# Designing a nanobody against a YlxR domain-containing protein

The target is a YlxR domain-containing protein from Propionibacteriaceae.

Target sequence: MNPQRTCIGCRAVDDQTTLVRLVRQGVTVVDGTSPRLPGRGAYVHSHCLELAERRHAIRRAFGPGAELDPAARSVILRSGS

Starting nanobody, numbered sequentially rather than by an antibody scheme: QVQLVESGGGLVQPGGSLRLSCAASGSVGSIFLMGWYRQAPGEQRESVASMPSDGTTVYADSVKGRFTISRDNAKNTVALQMNSLKPEDTAVYYCHAVITQRGENRAYWGQGTQVTVSS

Modelled complex:
């Protein structure tokens, strides 16, 4: 059974494999799903990313100054992953 | 409890159309979001289309202009109209819903319906 994680956008619990794993590197938050990057992760459904941004969930998860990398944002939203 | 039931999958030729439907039944509270994911053999599951309760639609780039998501809130259903189908659209399509009950959000998944696009 895969670990269960909470999506920071919609706040629903779901299987980790259905979620994008976000990781903070410095001030920048990136997609740390594959390959799995080290560090504390926060999780989001790809189609909840904009909701997470509206709720300021990335800053809440990673602390002040944390910003989603614009390139990672584009890939997540464009590919639906 | 809540169950999601998909229907409408099948085998079609390239350029054809299919309409998938998903109905939520049971102790359905407030549906926050409904949408579709797909998974091809050997691939990770990917988002196809979604519609949060505010009616905003989100589509994967690979399906924009060809697929249309719609909801019937009175019947707690979501549909995916798939036009101009291509072989790369071949996958198991899963209905996904986030439902709010007593202030708690829970994700639900259907069992999947096979879509095969082959000449």
């Amino acid at each position: 059974m895969n670990p269960q994680r909470t999506c920071i956008g919609c706040r629903a619990v779901d299987d980790q494999t259905t979620l994008v794993r976000l990781v903070r590197q410095g001030v920048t938050v990136v997609d740390g799903t594959s390959p799995r990057l080290p560090g504390r992760g926060a999780y989001v459904h790809s189609h909840c990313l904009e909701l997470a941004e509206r709720r300021h969930a990335i800053r809440r998860a990673f602390g002040p100054g944390a910003e989603l990398d614009p390139a990672a944002r584009s890939v997540i939203l464009r590919s639906g992953s | 409890q809540v169950q999601l039931v998909e229907s409408g999958g099948g085998l079609v030729q390239p350029g054809g159309s299919l309409r998938l439907s998903c109905a939520a039944s049971g102790s359905v509270g407030s549906i926050f979001l409904m949408g579709w994911y797909r998974q091809a053999p050997g691939e990770q599951r990917e988002s196809v289309a979604s519609m949060p309760s505010d009616g905003t639609t989100v589509y994967a780039d690979s399906v924009k202009g060809r697929f249309t998501i719609s909801r019937d809130n009175a019947k707690n259903t979501v549909a995916l109209q798939m036009n101009s189908l291509k072989p790369e659209d071949t996958a198991v399509y899963y209905c996904h819903a986030v439902i709010t009950q007593r202030g708690e959000n829970r994700a639900y998944w259907g069992q999947g319906t096979q879509v095969t696009v082959s000449s």

All structures and outcomes here are computed predictions, not laboratory measurements.

## Mutant 1: V58M

Val58, in the binder's CDR2, only grazes the target's His47 and Glu50. For V58M, predicted binding improves over the starting sequence.

The pose shifts, and Met58 rests against the target's Ser46, His47 and Gly80, while binder Val98 loses its packing on target Ala12. The longer, flexible methionine probably spans a gap that valine cannot fill. This mutant becomes the parent sequence, on which further changes are made.

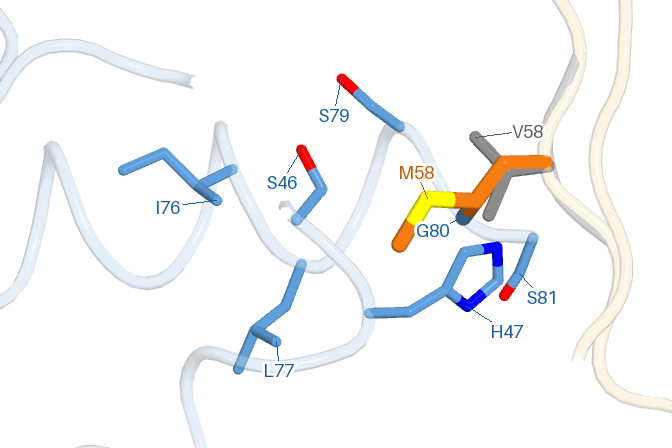
V58M near target Ser46, His47 and Gly80, with the old binder laid onto the new pose, the old side chain gray, the new one orange and target residues blue. Dashes in these pictures mark polar contacts in a single prediction; some don't hold up in repeat predictions, and the text doesn't count them.

## Mutant 2: M58N and A107N

Asparagine replaces both the newly placed Met58 and CDR3's Ala107, which lies against target Asp14. With M58N and A107N, the predicted affinity for the target falls sharply.

No reliable pose emerges, so there are no new contacts to read. A short polar amide may be a poor substitute for methionine's packing surface, but either change could be responsible.

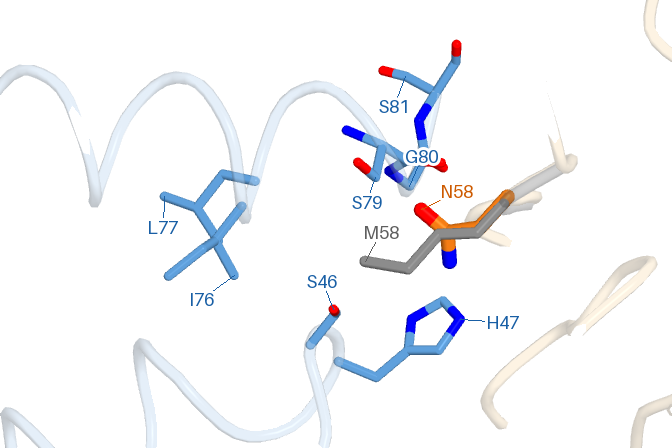
M58N laid onto the earlier design's pose, near target Ser46, His47 and Gly80.

## Mutant 3: M34V and T57S

Met34 in CDR1 has no consistent contact with the target, and Thr57 in CDR2 just brushes target His47. Per the model, M34V with T57S greatly enhances recognition of the target.

Neither Val34 nor Ser57 touches the target steadily, so the contacts do not explain the gain. The smaller side chains might alter how the binding loops sit, though neither can be credited alone. Both join Met58 in the parent sequence.

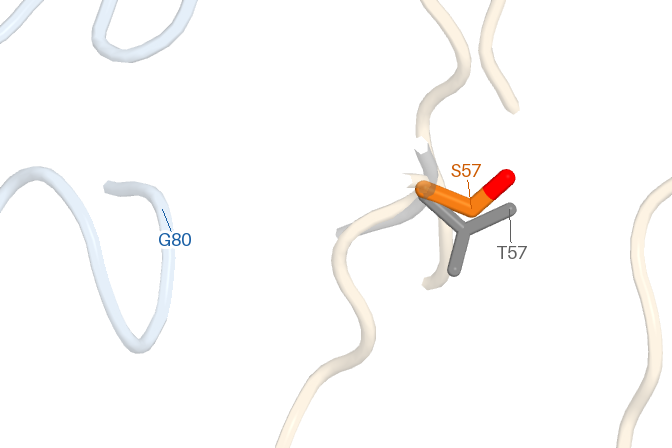
T57S, shown with target Gly80.

## Mutant 4: S50N and P52M

Both of these CDR2 positions meet target His47: Ser50 hydrogen-bonds to it and Pro52 packs against it. Here's the takeaway for S50N with P52M: predicted binding deteriorates badly.

Asn50 keeps the hydrogen bond and adds packing, but Met52 hardly reaches the histidine. In the shifted pose, binder Leu33 loses its packing on target His45, and binder His96 on target Thr18. Larger side chains around His47 may force a less favorable fit, even though the hydrogen bond survives.

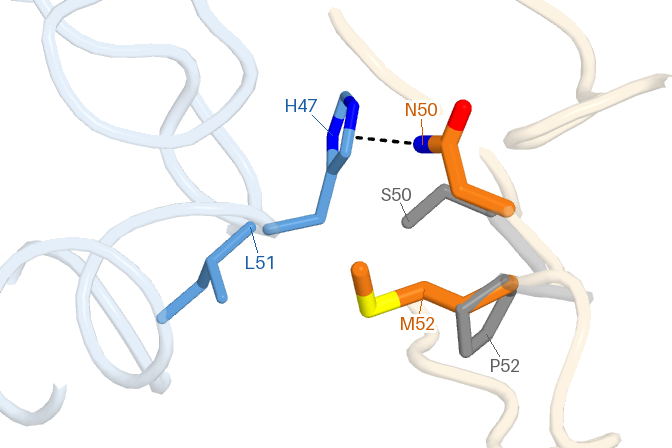
S50N and P52M near target His47 and Leu51, with the old binder laid onto the new pose.

## Mutant 5: L33T and A107W

Leu33 in CDR1 sits against the target's His45 and His47, and binder Ala107 against its Asp14. For L33T with A107W, computed binding is far weaker than that of the parent sequence.

The model cannot place this binder with confidence. Threonine probably covers the histidine rings less well than leucine, and tryptophan may be too bulky for the space beside Asp14.

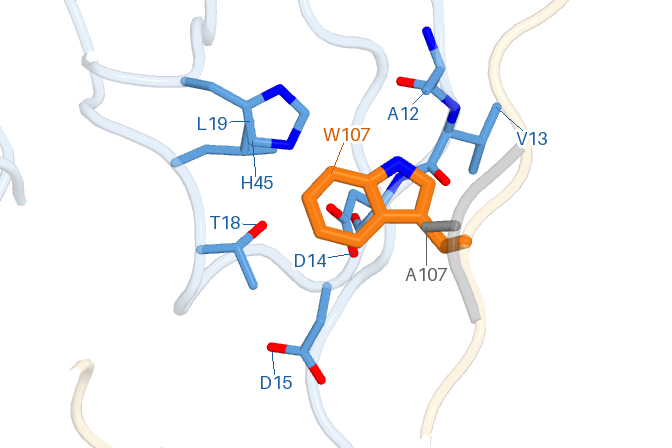
A107W laid onto the earlier design's pose, near target Asp14, Thr18 and His45.

## Mutant 6: V98I

Val98 in CDR3 makes only glancing contact with the target's Cys10, Ala12, Asp14 and His45. With V98I, the modelled affinity drops steeply.

Ile98 packs against target His45, and binder Trp109 gains a hydrogen bond to target Asp14. However, binder Leu33 loses its packing on His45, and binder Met58 on the target's Ser46 and Leu77. In this setting, the added carbon seems to gain a local contact at the expense of the fit elsewhere. The parent sequence is unchanged.

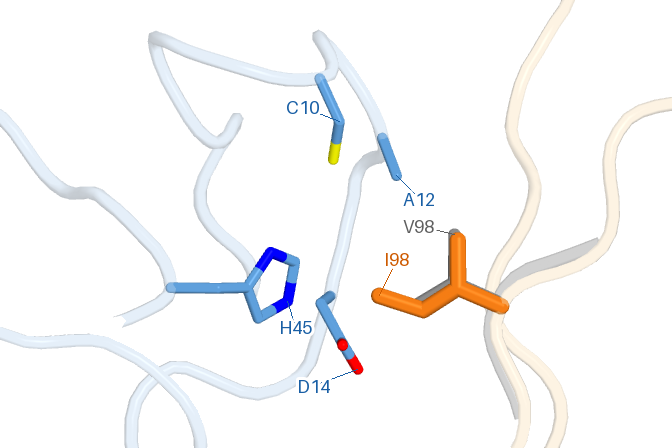
V98I among target Cys10, Ala12, Asp14 and His45.

## Mutant 7: L33P and R106K

Binder Leu33 covers the target's His45 and His47, while Arg106 in CDR3 skims its Ala12. Per the model, L33P with R106K severely impairs recognition.

No dependable complex is predicted. Arginine to lysine is a conservative change at a marginal contact, which makes proline the likelier cause: it lacks leucine's reach and constrains the backbone. The two are not tested separately.

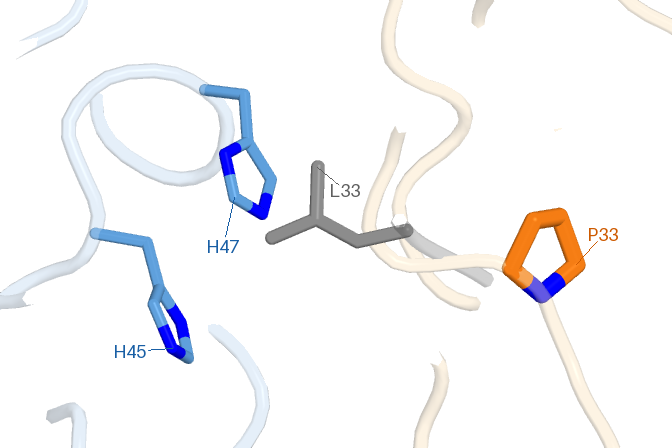
L33P beside target His45 and His47.

## Mutant 8: S50D and P52G

These changes replace the binder's Ser50, which hydrogen-bonds to target His47, and Pro52, which leans on the same residue. The takeaway for S50D with P52G is a large loss of predicted binding.

The pose is uncertain. Aspartate can pair with histidine, but burying its charge is costly unless the geometry suits it. Glycine removes the proline ring and may also loosen CDR2.

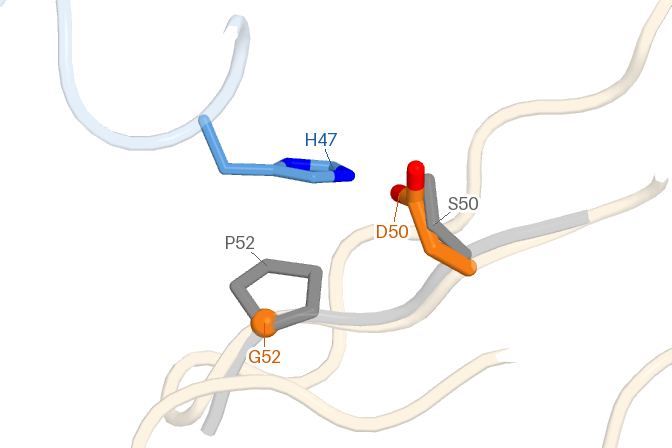
S50D and P52G laid onto the earlier design's pose, beside target His47.

## Mutant 9: S50E and R106F

Binder Ser50, the hydrogen-bond partner of target His47, becomes glutamate, and binder Arg106, lightly touching target Ala12, becomes phenylalanine. For this pair, predicted binding falls far below that of the parent sequence.

The model finds no convincing placement. Glutamate is plausibly too long and too highly charged for the spot serine occupies, although the new aromatic ring in CDR3 could also contribute.

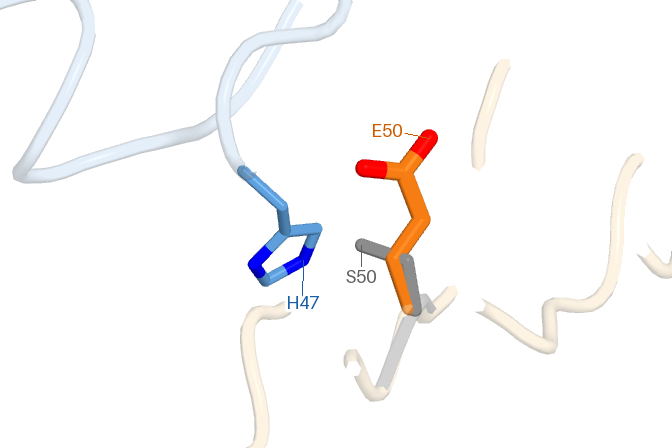
S50E laid onto the earlier design's pose, beside target His47.

## Mutant 10: P52F and I99V

Binder Pro52 rests on target His47, whereas Ile99 in CDR3 has no lasting target contact. With P52F and I99V, the expected affinity falls a long way.

Val99 likewise stays clear of the target, and Phe52, despite its size, only grazes the target's His47, Cys48 and Leu51. The pose shifts, breaking the salt bridge from binder Arg45 to target Asp15. Proline's compact, rigid shape may matter more than extra hydrophobic surface, though an indirect effect of Val99 remains possible.

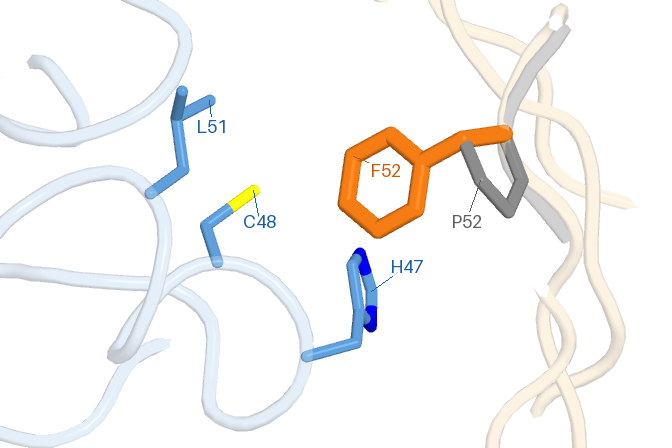
P52F near target His47, Cys48 and Leu51, with the old binder laid onto the new pose.

## Mutant 11: M58T and A107L

In the parent sequence, Met58 stretches across the target's Ser46, His47, Leu77, Ser79 and Gly80, and Ala107 meets its Asp14. Per the model, M58T with A107L greatly weakens recognition.

There is no trustworthy pose to inspect. Threonine is short and branched like the original valine, so it probably gives up methionine's reach. Leucine would put a larger nonpolar group beside a charged carboxylate.

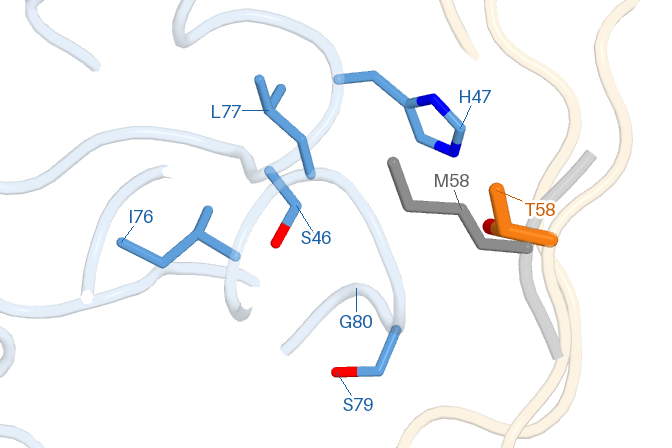
M58T laid onto the earlier design's pose, near target Ser46, His47, Leu77 and Gly80.

## Mutant 12: L33N and N105S

Binder Leu33 packs against the target's His45 and His47. Asn105 in CDR3 hydrogen-bonds to the backbone of target Cys10 and lies against target Ala12. Here's the takeaway for L33N with N105S: computed binding deteriorates severely.

The binder's position is left unresolved. Asn33 is close to leucine in size but polar, and Ser105 may be too short to reach the target backbone. Either could account for the loss.

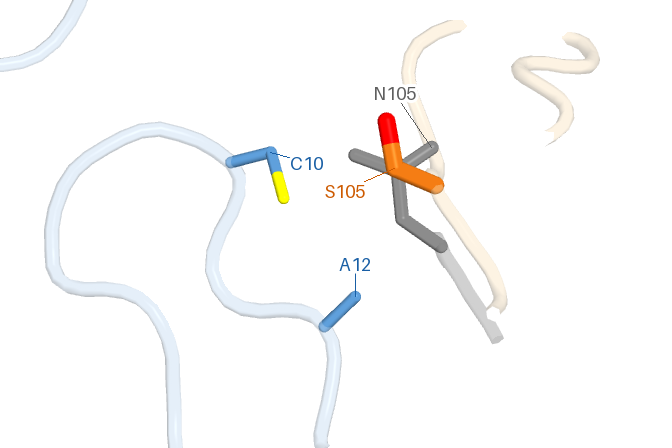
N105S beside target Cys10 and Ala12.

## Mutant 13: I31Y and M58N

Ile31 in CDR1 makes no regular target contact, while binder Met58 links the target's Ser46 and His47 to its C-terminal stretch. For I31Y with M58N, predicted binding is much poorer than that of the parent sequence.

Tyr31 finds no steady partner. Asn58 still packs against the target's His47 and Gly80, but no longer against Ser46, Leu77 or Ser79. This supports a need for a long nonpolar side chain at position 58, without ruling out an effect of Tyr31 on its loop.

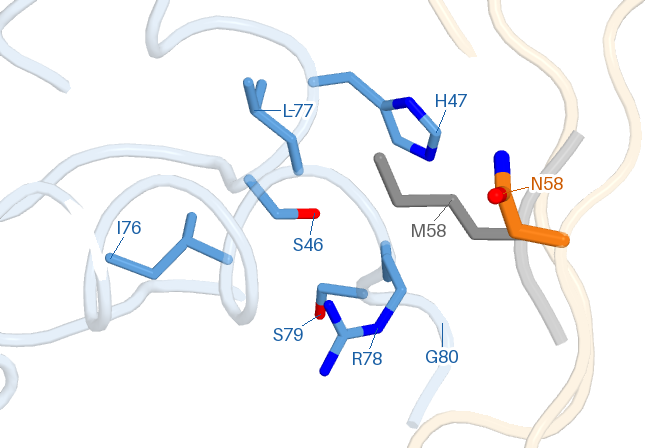
M58N near target Ser46, His47, Leu77, Ser79 and Gly80.

## Mutant 14: L33G

This change removes the binder side chain that lies across the target's His45 and His47. With L33G, the predicted affinity plunges.

No credible pose remains. Because the change comes alone, it shows that Leu33 itself matters to the prediction. Glycine probably leaves the histidines uncovered, and may also make the end of CDR1 too flexible.

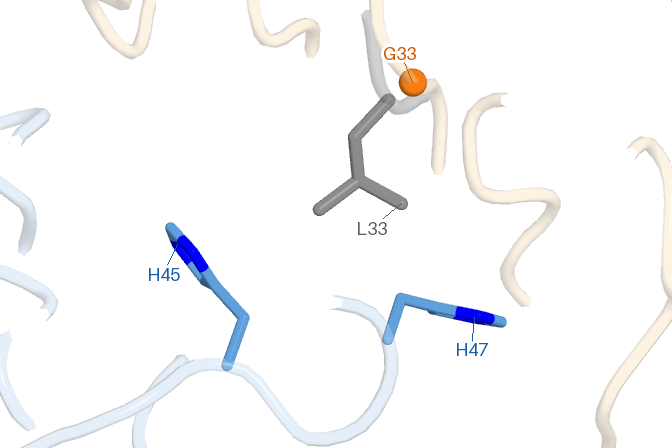
L33G laid onto the earlier design's pose, beside target His45 and His47.

## Mutant 15: L33F and S50G

The binder's Leu33 contacts target His45 and His47, and its Ser50 hydrogen-bonds to the latter. Per the model, L33F with S50G strongly impairs recognition.

Phe33 packs against His47 but not His45, and Gly50 has no stable contact. As the pose shifts, binder Pro52 loses its packing on His47, and the salt bridge from binder Arg45 to target Asp15 gives way to one from binder Asp61 to target Arg78. The likely problem is a disrupted fit around the histidines, which a larger hydrophobic residue does not make up for.

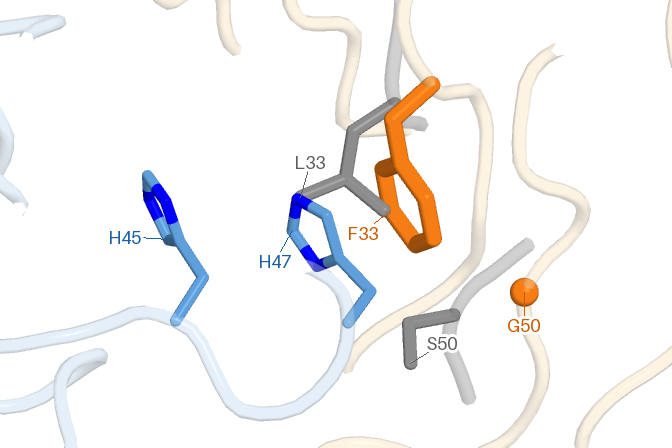
L33F and S50G beside target His45 and His47.

## Mutant 16: V98I and A107S

Binder Val98 lightly touches the target's Cys10, Ala12, Asp14 and His45, and binder Ala107 packs against Asp14. The takeaway for V98I with A107S is that predicted binding improves.

Ser107 hydrogen-bonds to target Asp14, and Ile98 now packs against target Cys10 rather than His45, its partner in mutant 6. The pose shifts, with binder Tyr37 leaving target Thr18 to hydrogen-bond to the backbone of target Ser46. Binder Leu33 loses its packing on His45 here too, so that contact appears dispensable.

V98I alone fares much worse on the same parent sequence, so adding A107S makes the difference. Its small hydroxyl group suits a carboxylate and may favor a pose with room for isoleucine. Whether serine helps without Ile98 is untested. Both changes enter the parent sequence.

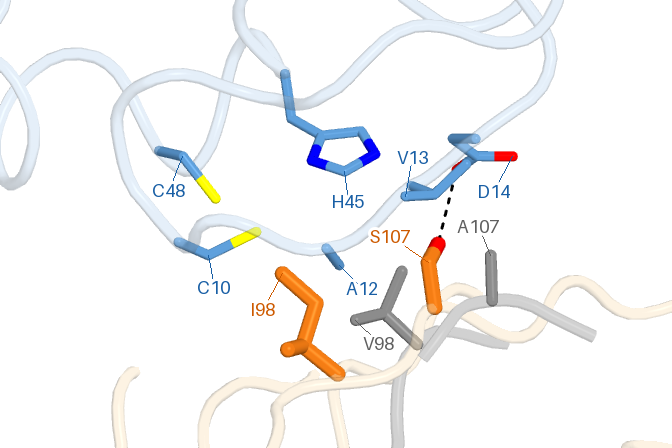
A107S and V98I near target Cys10, Ala12, Asp14 and His45.

## Mutant 17: S107N

Binder Ser107 hydrogen-bonds to target Asp14. For S107N, modelled binding deteriorates sharply versus the parent sequence.

Asn107 hydrogen-bonds to target His45 and the backbone of target Val13, but only packs against Asp14. The new bonds apparently cannot replace a well-placed one to the charged aspartate, and the larger amide may crowd the site. Serine stays.

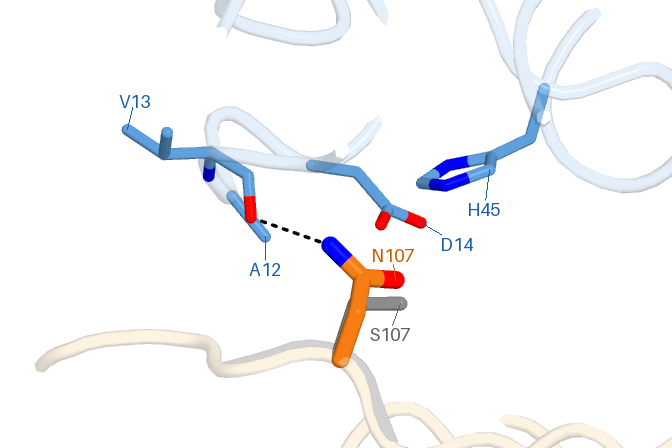
S107N near target Val13, Asp14 and His45.

## What the target wants from a binder

The best design overall is mutant 16, carrying M34V, T57S, V58M, V98I and A107S. It is predicted to bind far better than the starting nanobody, with a confidently modelled interface.

Final sequence: QVQLVESGGGLVQPGGSLRLSCAASGSVGSIFLVGWYRQAPGEQRESVASMPSDGTSMYADSVKGRFTISRDNAKNTVALQMNSLKPEDTAVYYCHAIITQRGENRSYWGQGTQVTVSS

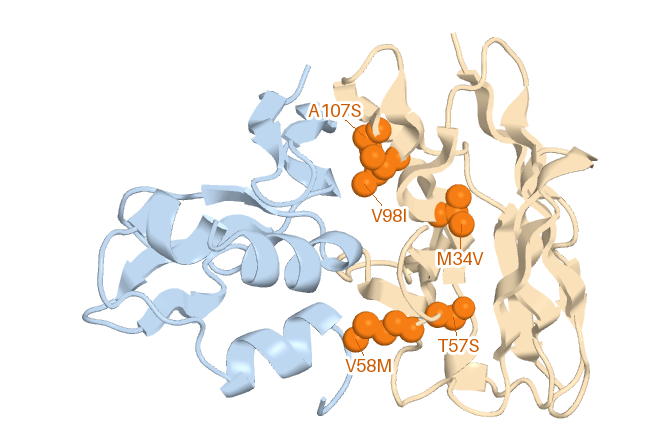
The whole final complex, with the target pale blue, the binder pale orange and the side chains that differ from the start as orange spheres.

The predictions favor a close fit around target His47. The binder's Leu33, Tyr37 and Ser50 pack against it, and its Tyr37 and Ser47 supply hydrogen bonds. Aliphatic leucine at 33, small neutral serine at 50 and rigid proline at 52 are preferred: every mutant that replaces one does much worse, though only Leu33 is tested alone.

Toward the target's C terminus, a long, flexible, nonpolar side chain is favored at binder position 58, where methionine ends up against target Leu77. The framework also contributes, with binder Glu46 forming a salt bridge to target Arg78 and binder Asp61 hydrogen-bonding along Arg78 to Gly80.

Along the target's Cys10 to Asp14 stretch, the predictions favor a small hydrogen-bond donor, Ser107, together with nonpolar Ile98. Binder Asn105 bonds to the Cys10 backbone, and binder Trp109 joins Ser107 in bonding to Asp14. The binder's Val34 and Ser57 are also favored as a pair, for reasons the contacts do not reveal.

The predictions argue against bulky or acidic replacements around His47, short side chains at 58, residues larger than serine at 107, and Ile98 without Ser107. Most of these warnings come from paired changes, so they are firmest for L33G, V98I and S107N, each of which is tested by itself.